Student: The target is a YkuS family protein from Syntrophomonadaceae: MNKVVAVDDGLAPVKNFLTEQGCRIINIDAARNQKVDAVILSGMDRNFLGMSDIMIDAPVVSAEGMSPEEIWMAIKQVSRDLQ

The starting binder is this nanobody: QVQLVESGGGLVQAGGSLRLSCAVSGRTGNVLLAGWFRQAPGKEREFVATIDFIGGRILYADSVKGRFTISRDTAKNMVFLQMNSLKIEDTALYYCAVSLVLRLSLAGRESLYNYWGQGTQVTVSS

Co-folded model of the target and the binder:
């Protein structure tokens, strides 16, 4: 099953890596209108606060200082270990 | 790598108050969730409170609602637990924990938390 991952602006290496893993990438703003499997923020984005309270029951990770592989492993571990 | 050091524990009479502190250091820029857990002698560690760093949303265990308040100081990388109206049942080793992954529906689960402090003892006497 292909995962849908919302990714913040300016994270091309992360988007490229996740696409190679078979994920469908959408913009953070689009996450308001559909179910997503994960959210990746470029940093501590306060504007995301309103969206995450209402619509998203998915793991959120901040990409700052993390490689694409580290981000992917964090998402996978939470999805497997915590259902 | 993230390090956590709890402080503020001690001996207090029932009905009294204590404030626990957790100093968070190291690679703190990716920490999205902080919480408090506690373990009484002979019992399993249980969830107490959590605060998310993005939305400021807070969850409490039912047993502490209305008596405990979790808060944070972003500038100092500190997390606090204000404990009022303490009961003998609150006696436990209190742990601070943080997660690099925000998933509030799972915030009561220990396995969500990546880094843990050594714990600070709270003892409530009659």
């Amino acid at each position: 099953m292909n995962k849908v991952v919302a990714v913040d602006d300016g994270l091309a290496p992360v988007k490229n890596f996740l696409t190679e893993q078979g994920c469908r990438i959408i913009n953070i703003d689009a996450a308001r209108n559909q179910k997503v499997d994960a959210v990746i923020l470029s940093g501590m984005d306060r504007n995301f606060l309103g969206m995450s309270d209402i619509m998203i029951d998915a793991p959120v990770v901040s990409a700052e200082g993390m490689s694409p592989e580290e981000i992917w492993m964090a998402i996978k571990q939470v999805s497997r270990d915590l259902q | 790598q993230v390090q956590l050091v709890e402080s503020g524990g001690g001996l207090v009479q029932a009905g009294g108050s204590l404030r626990l502190s957790c100093a968070v250091s190291g690679r703190t820029g990716n920490v999205l969730l902080a919480g408090w857990f506690r373990q009484a002698p002979g019992k399993e560690r249980e969830f107490v409170a959590t605060i998310d760093f993005i939305g400021g949303r807070i969850l409490y265990a039912d047993s502490v609602k209305g008596r405990f308040t979790i808060s944070r100081d972003t500038a100092k990388n500190m997390v606090f637990l204000q404990m009022n109206s303490l009961k003998i049942e609150d006696t436990a080793l209190y742990y601070c924990a943080v997660s690099l992954v925000l998933r509030l529906s799972l915030a009561g689960r220990e396995s969500l938390y990546n880094y843990w402090g050594q714990g600070t003892q709270v003892t409530v006497s009659s």

Tutor: Every structure and binding effect we discuss is predicted by computation, not measured.

Student: Numbering each chain sequentially, binder Ile54 in CDR2 rests against target Phe48 and Leu49. Tighter or looser binding after Ile54 to Tyr?

Tutor: Looser, by prediction, so Ile54 stays. The variant has no reliably modelled position on the target, so contacts cannot explain the loss. Perhaps tyrosine's hydroxyl suits this greasy patch poorly.

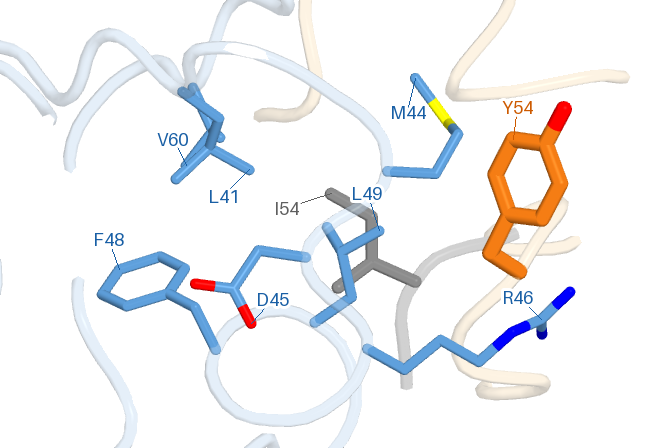
Ile54 to Tyr, with the old side chain gray, the new one orange, and target residues including Phe48 and Leu49 blue. Each close-up shows one of several predicted models, with close polar atoms joined by dashes; the discussion ignores those that don't recur across predictions.

Student: Binder Asn30 in CDR1 hydrogen-bonds to the target backbone at Ser62 and Glu64 and touches Met66. With Asn30 to Gly, would the complex be more or less stable?

Tutor: About equally stable in the model, so Asn30 remains. Glycine only grazes Ser62 and Glu64, and binder Phe53 loses its packing against target Met44. Those hydrogen bonds may be worth little more than bonds to water.

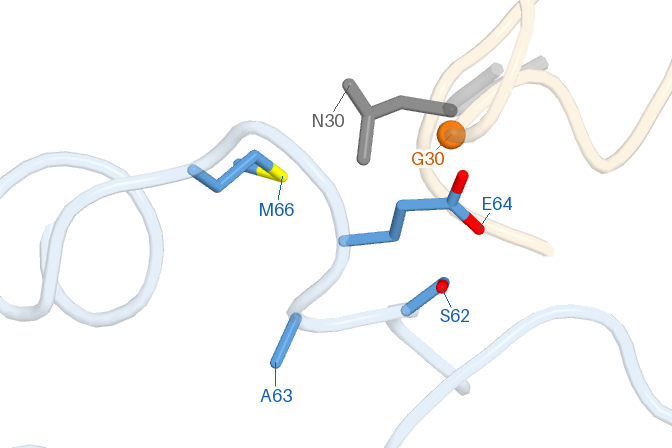
Asn30 to Gly, beside target Ser62, Glu64 and Met66.

Student: Binder Leu32 in CDR1 lies against target Met44, Val60, Val61 and Ser62. Does the Leu32 to Glu variant bind more tightly than the best design so far?

Tutor: No, it is predicted to bind far less tightly and is dropped. No trustworthy bound arrangement emerges. The likely cost is burying a negative charge against a largely nonpolar surface.

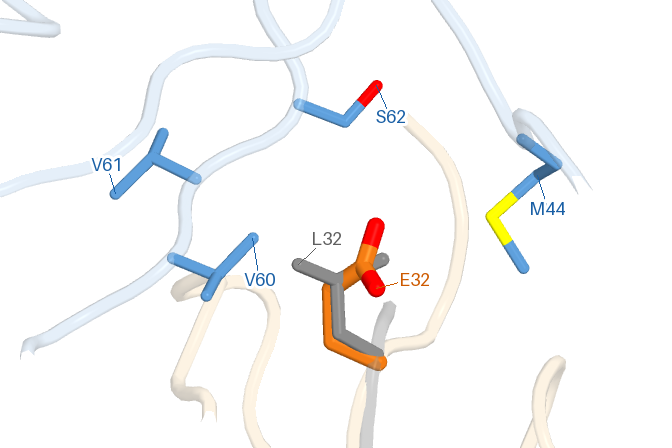
Leu32 to Glu, laid onto the earlier design's pose, near target Met44, Val60, Val61 and Ser62.

Student: In the binder's CDR3, Leu100 brushes target Val60 and Val61, while Leu106 leans on target Leu82. Leu100 to Pro with Leu106 to Ser: keep or toss?

Tutor: Toss; predicted binding worsens, and the binder's placement is uncertain. Proline could distort the loop, and serine could give up a hydrophobic contact, but their effects cannot be separated here.

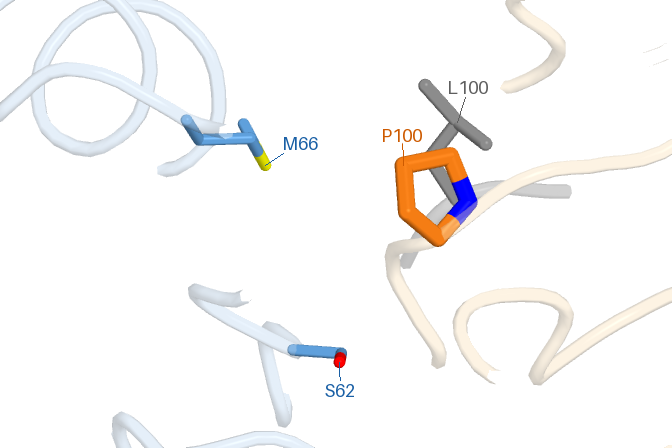
Leu100 to Pro, with target Ser62 and Met66.

Student: Binder Gly29 in CDR1 only skims target Ser62 and Glu64. Is Gly29 to Ser tolerated without loss of affinity?

Tutor: Yes, with computed affinity about unchanged, though it is not adopted. Serine skims the same residues and target Met44, while binder Phe53 stops packing against Met44. There seems to be room for a small side chain, but little for it to do.

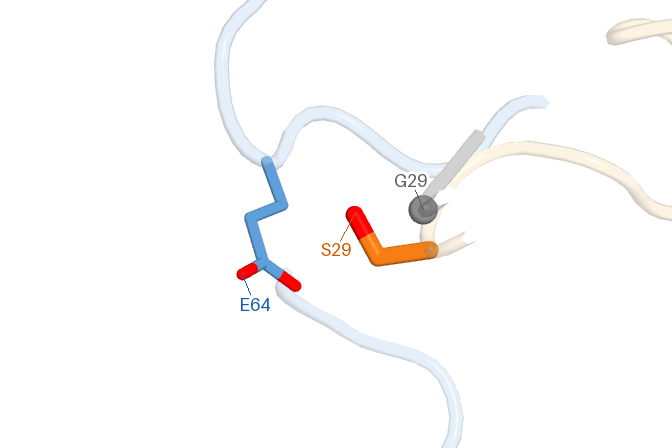
Gly29 to Ser, near target Glu64.

Student: Binder Leu32 still covers target Met44 and the Val60 to Ser62 strand, and binder Ile54 meets target Phe48 and Leu49. Tighter or looser after Leu32 to Ile plus Ile54 to Leu?

Tutor: Tighter, the prediction says, making this the best design so far. Ile32 contacts target Met44 and Val60, and Leu54 contacts target Leu41 and Phe48. Binder Val101 gains target Ala74, while binder Phe53 eases off Met44. Both mutations move a branch point while preserving hydrophobicity, suggesting a better fit of shape, though neither can be credited alone.

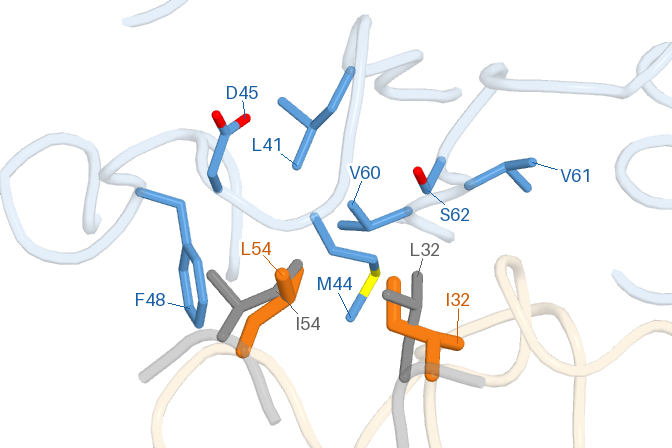
Leu32 to Ile and Ile54 to Leu, among target Leu41, Met44, Phe48 and Val60.

Student: Binder Leu102 in CDR3 shares a backbone-to-backbone hydrogen bond with target Val60. Would Leu102 to Tyr make the complex more or less stable?

Tutor: About equally stable, as modelled, so leucine stays. Tyrosine retains that bond and adds packing against Val60, and binder Ser105 gains a backbone hydrogen bond to target Asp57. Position 102 probably contributes mainly through its backbone, which either residue supplies.

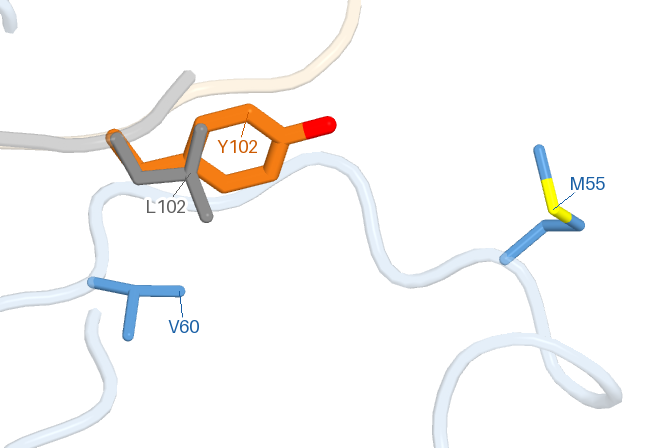
Leu102 to Tyr, beside target Met55 and Val60.

Student: Binder Arg103 in CDR3 forms a salt bridge with target Asp57 and lies along Ala58 and Pro59. Does the Arg103 to Trp variant bind more tightly than the best design so far?

Tutor: Yes, more tightly by prediction, and it is carried forward. Tryptophan hydrogen-bonds to Asp57, presses against the target loop from Asp57 to Pro59, and reaches Val78 and Leu82 on a target helix. Binder Arg109 also gains contact with Leu82. A broad ring bridging loop and helix apparently outweighs the salt bridge.

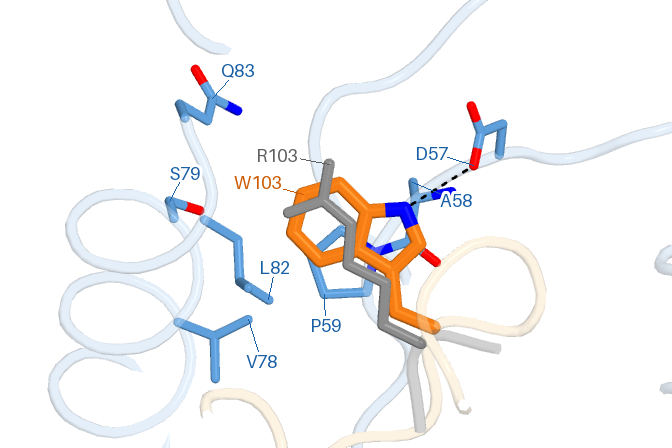
Arg103 to Trp, with target Asp57, Pro59, Val78 and Leu82.

Student: Binder Leu54 sits against target Leu41 and Phe48. Leu54 to Trp: keep or toss, binding-wise?

Tutor: Either; expected binding is about the same, so Leu54 remains. Tryptophan touches target Leu41, Met44 and Val60 and hydrogen-bonds to the backbone of Arg46, while binder Leu102 gains packing against Val60. Losing Phe48 may offset these gains. Since this large ring fits, bulk alone probably does not explain the earlier tyrosine result.

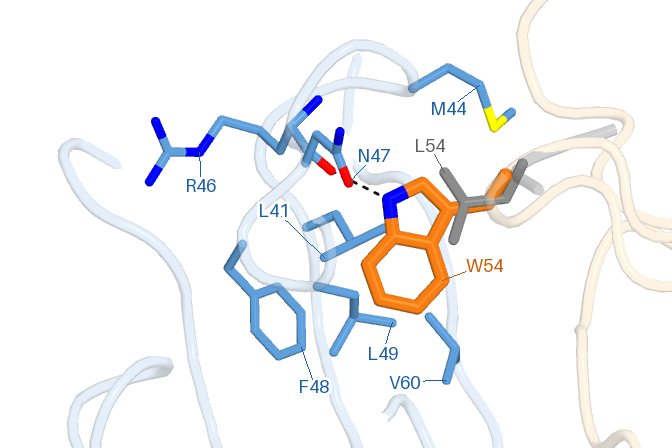
Leu54 to Trp, among target Leu41, Met44, Arg46, Phe48 and Val60.

Student: Binder Arg27 in CDR1 hydrogen-bonds to the backbone of target Gly65 and forms a salt bridge with Glu70. Binder Phe53 in CDR2 grazes target Met44. Are Arg27 to Tyr and Phe53 to Leu tolerated together?

Tutor: Yes, with predicted affinity about level, and neither is retained. Tyr27 finds no lasting contact, and Leu53 still only grazes Met44. Binder Leu54 trades target Phe48 for Met44, and binder Leu102 settles against target Val60. Arginine's polar contacts look dispensable, unless these shifts compensate for them.

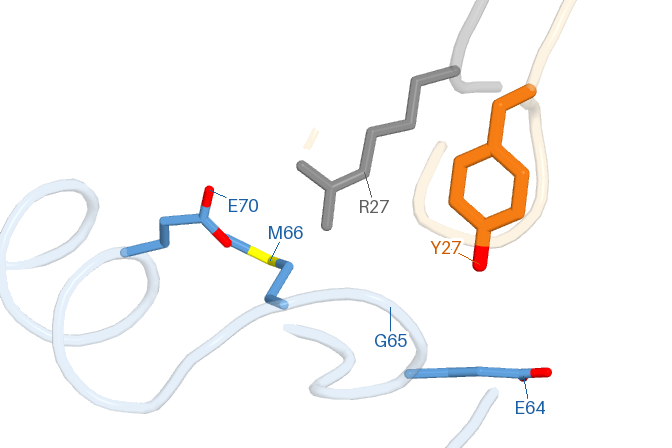
Arg27 to Tyr, near target Gly65 and Glu70.

Student: Binder Trp103 hydrogen-bonds to target Asp57 and spans that loop and the helix bearing Val78 and Leu82. Tighter or looser after Trp103 to Tyr?

Tutor: Neither, really, in the prediction, so tryptophan stays. Tyrosine covers the same residues without the hydrogen bond, and binder Arg109 loses target Leu82. This suggests that aromatic packing matters more here than the bond.

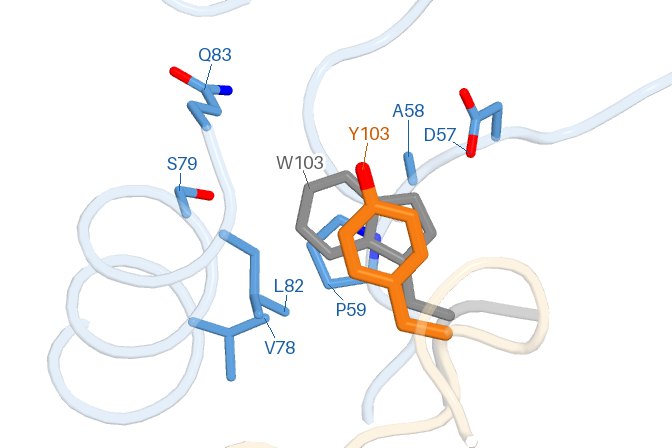
Trp103 to Tyr, with target Asp57, Pro59, Val78 and Leu82.

Student: Binder Trp103 bridges that loop and helix, and binder Leu106 touches target Leu82. With Trp103 to Arg and Leu106 to Arg, would the complex be more or less stable?

Tutor: Far less stable, as computed, so the pair is rejected. Arg103 regains the salt bridge to target Asp57 and touches Pro59, but loses Ala58, Val78 and Leu82. Arg106 still lies against Leu82. Removing the ring is a plausible cause, although this variant alone cannot establish it.

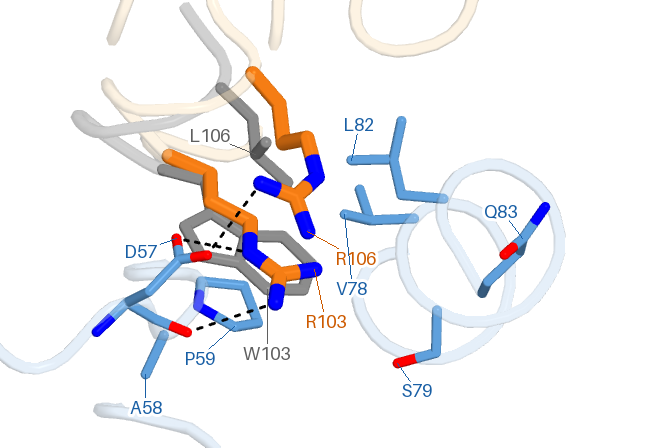
Trp103 to Arg and Leu106 to Arg, near target Asp57, Pro59, Val78 and Leu82.

Student: Binder Arg57 in CDR2 now makes only glancing contact with target Ser52. Does the Arg57 to Gln variant bind more tightly than the best design so far?

Tutor: No, about as tightly in the model, so Arg57 remains. Glutamine has no persistent target contact, while binder Leu54 picks up target Leu49. This binder position appears peripheral.

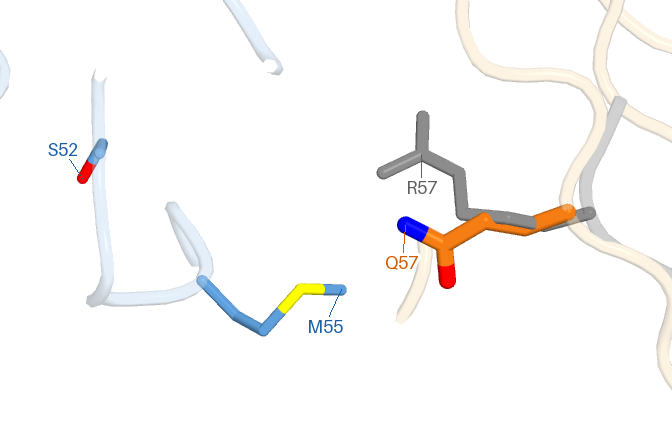
Binder Arg57 to Gln, beside target Ser52 and Met55.

Student: Binder Leu106 rests on target Leu82. Leu106 to Arg by itself: keep or toss?

Tutor: Keep; predicted binding improves, giving a new best design so far. Arginine preserves the packing and adds a hydrogen bond to the backbone of Leu82. Its hydrocarbon stem probably stands in for leucine while its tip engages a carbonyl at the helix end. The earlier pair's loss therefore seems to come from removing Trp103, perhaps aggravated by placing two positive charges close together.

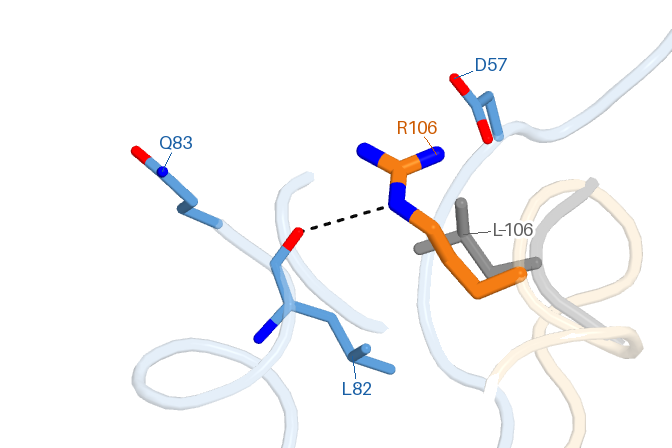
Leu106 to Arg, with target Asp57, Leu82 and Gln83.

Student: Binder Val101 in CDR3 nestles among target Pro59, Val61, Ala74 and Val78. Is Val101 to Ala tolerated without loss of affinity?

Tutor: No, computed affinity falls, so valine stays. Alanine reaches only Val78. Binder Trp103 gains packing against target Asp57, and binder Asn114 hydrogen-bonds to target Gln77, but these apparently cannot make up for an underfilled hydrophobic pocket.

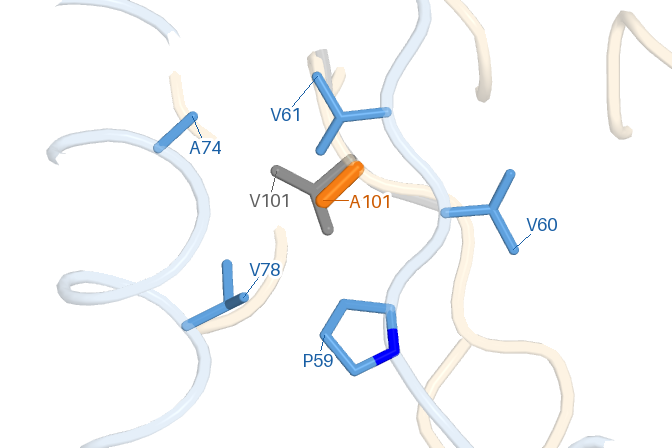
Val101 to Ala, among target Pro59, Val61, Ala74 and Val78.

Student: Binder Ile32 contacts target Met44 and Val60. Tighter or looser after Ile32 to Val?

Tutor: Neither, by prediction, and Ile32 is retained. Valine keeps Met44 but loses Val60. Considered alongside the glutamate variant, this suggests that nonpolar character matters more here than exact size.

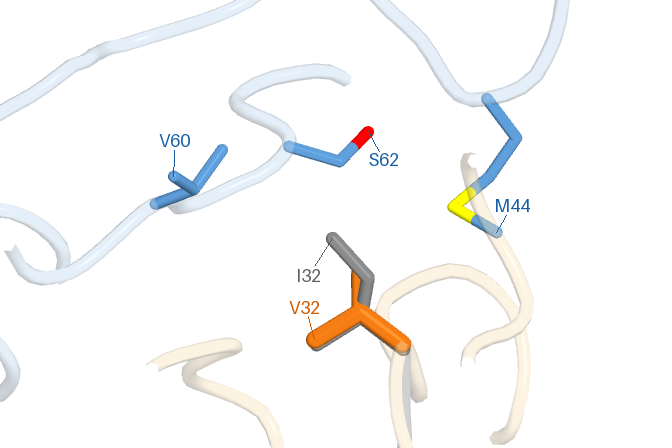
Ile32 to Val, beside target Met44, Val60 and Ser62.

Student: Binder Gly29 now brushes target Met44, and binder Leu112 in CDR3 lies against target Val78 and Leu82. With Gly29 to Tyr and Leu112 to Asn, would the complex be more or less stable?

Tutor: Far less stable, as modelled, so both are discarded. Tyr29 meets target Glu64 and Gly65, hydrogen-bonding to the latter's backbone. Asn112 hardly reaches Val78, and binder Arg106 and Arg109 both lose hold of Leu82. A polar residue may be undoing the packing around the helix, though the tyrosine could also contribute.

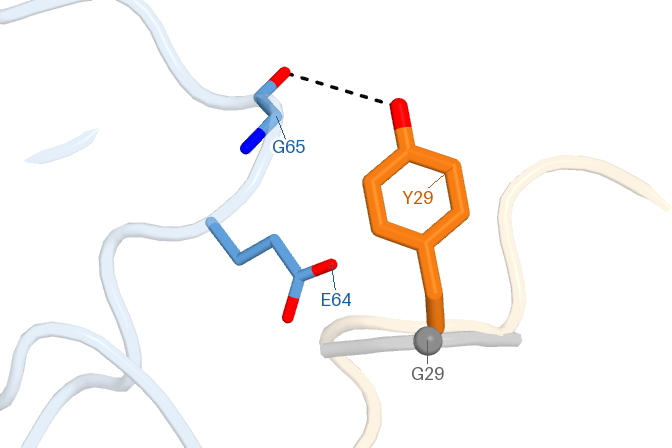
Gly29 to Tyr, near target Glu64 and Gly65.

Student: Which design is best overall?

Tutor: The one carrying Leu32 to Ile, Ile54 to Leu, Arg103 to Trp and Leu106 to Arg, which is predicted to bind far better than the start: QVQLVESGGGLVQAGGSLRLSCAVSGRTGNVILAGWFRQAPGKEREFVATIDFLGGRILYADSVKGRFTISRDTAKNMVFLQMNSLKIEDTALYYCAVSLVLWLSRAGRESLYNYWGQGTQVTVSS

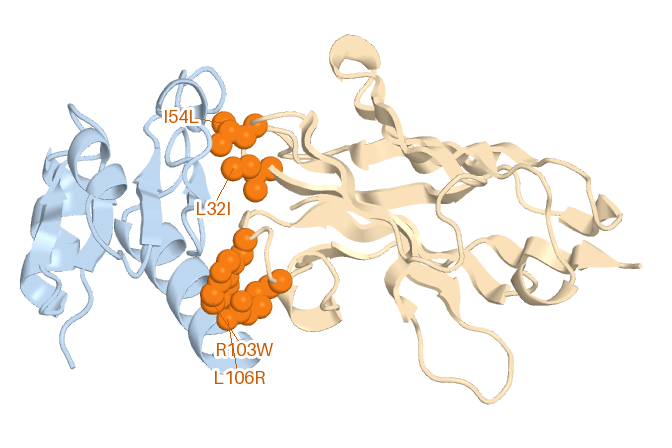
The final complex, with the target pale blue, the binder pale orange and the mutated side chains as orange spheres.

Student: So what does this target want from a binder?

Tutor: The predictions favor well-fitted hydrophobic packing, especially from CDR3. Binder Val101 fills the pocket beside target Pro59, Val61, Ala74 and Val78. An aromatic residue at binder position 103, Trp or Tyr, links the target's Asp57 loop to its helix. Alongside Trp103, Arg106 is favored for touching and hydrogen-bonding to target Leu82, probably supported by binder Leu112. Binder Leu102 supplies a backbone bond to target Val60.

In the other binder loops, they favor a branched nonpolar residue at 32, against target Met44, and Leu or Trp at 54, against target Leu41. The polar side chains at binder positions 27, 30 and 57 seem replaceable, and extra contacts do not guarantee a gain.

They argue against Glu at 32, Tyr at 54 and shrinking Val101 to Ala. They also disfavor the pairs Pro100 with Ser106, Arg103 with Arg106, and Tyr29 with Asn112, each of which replaces a hydrophobic residue touching target Leu82.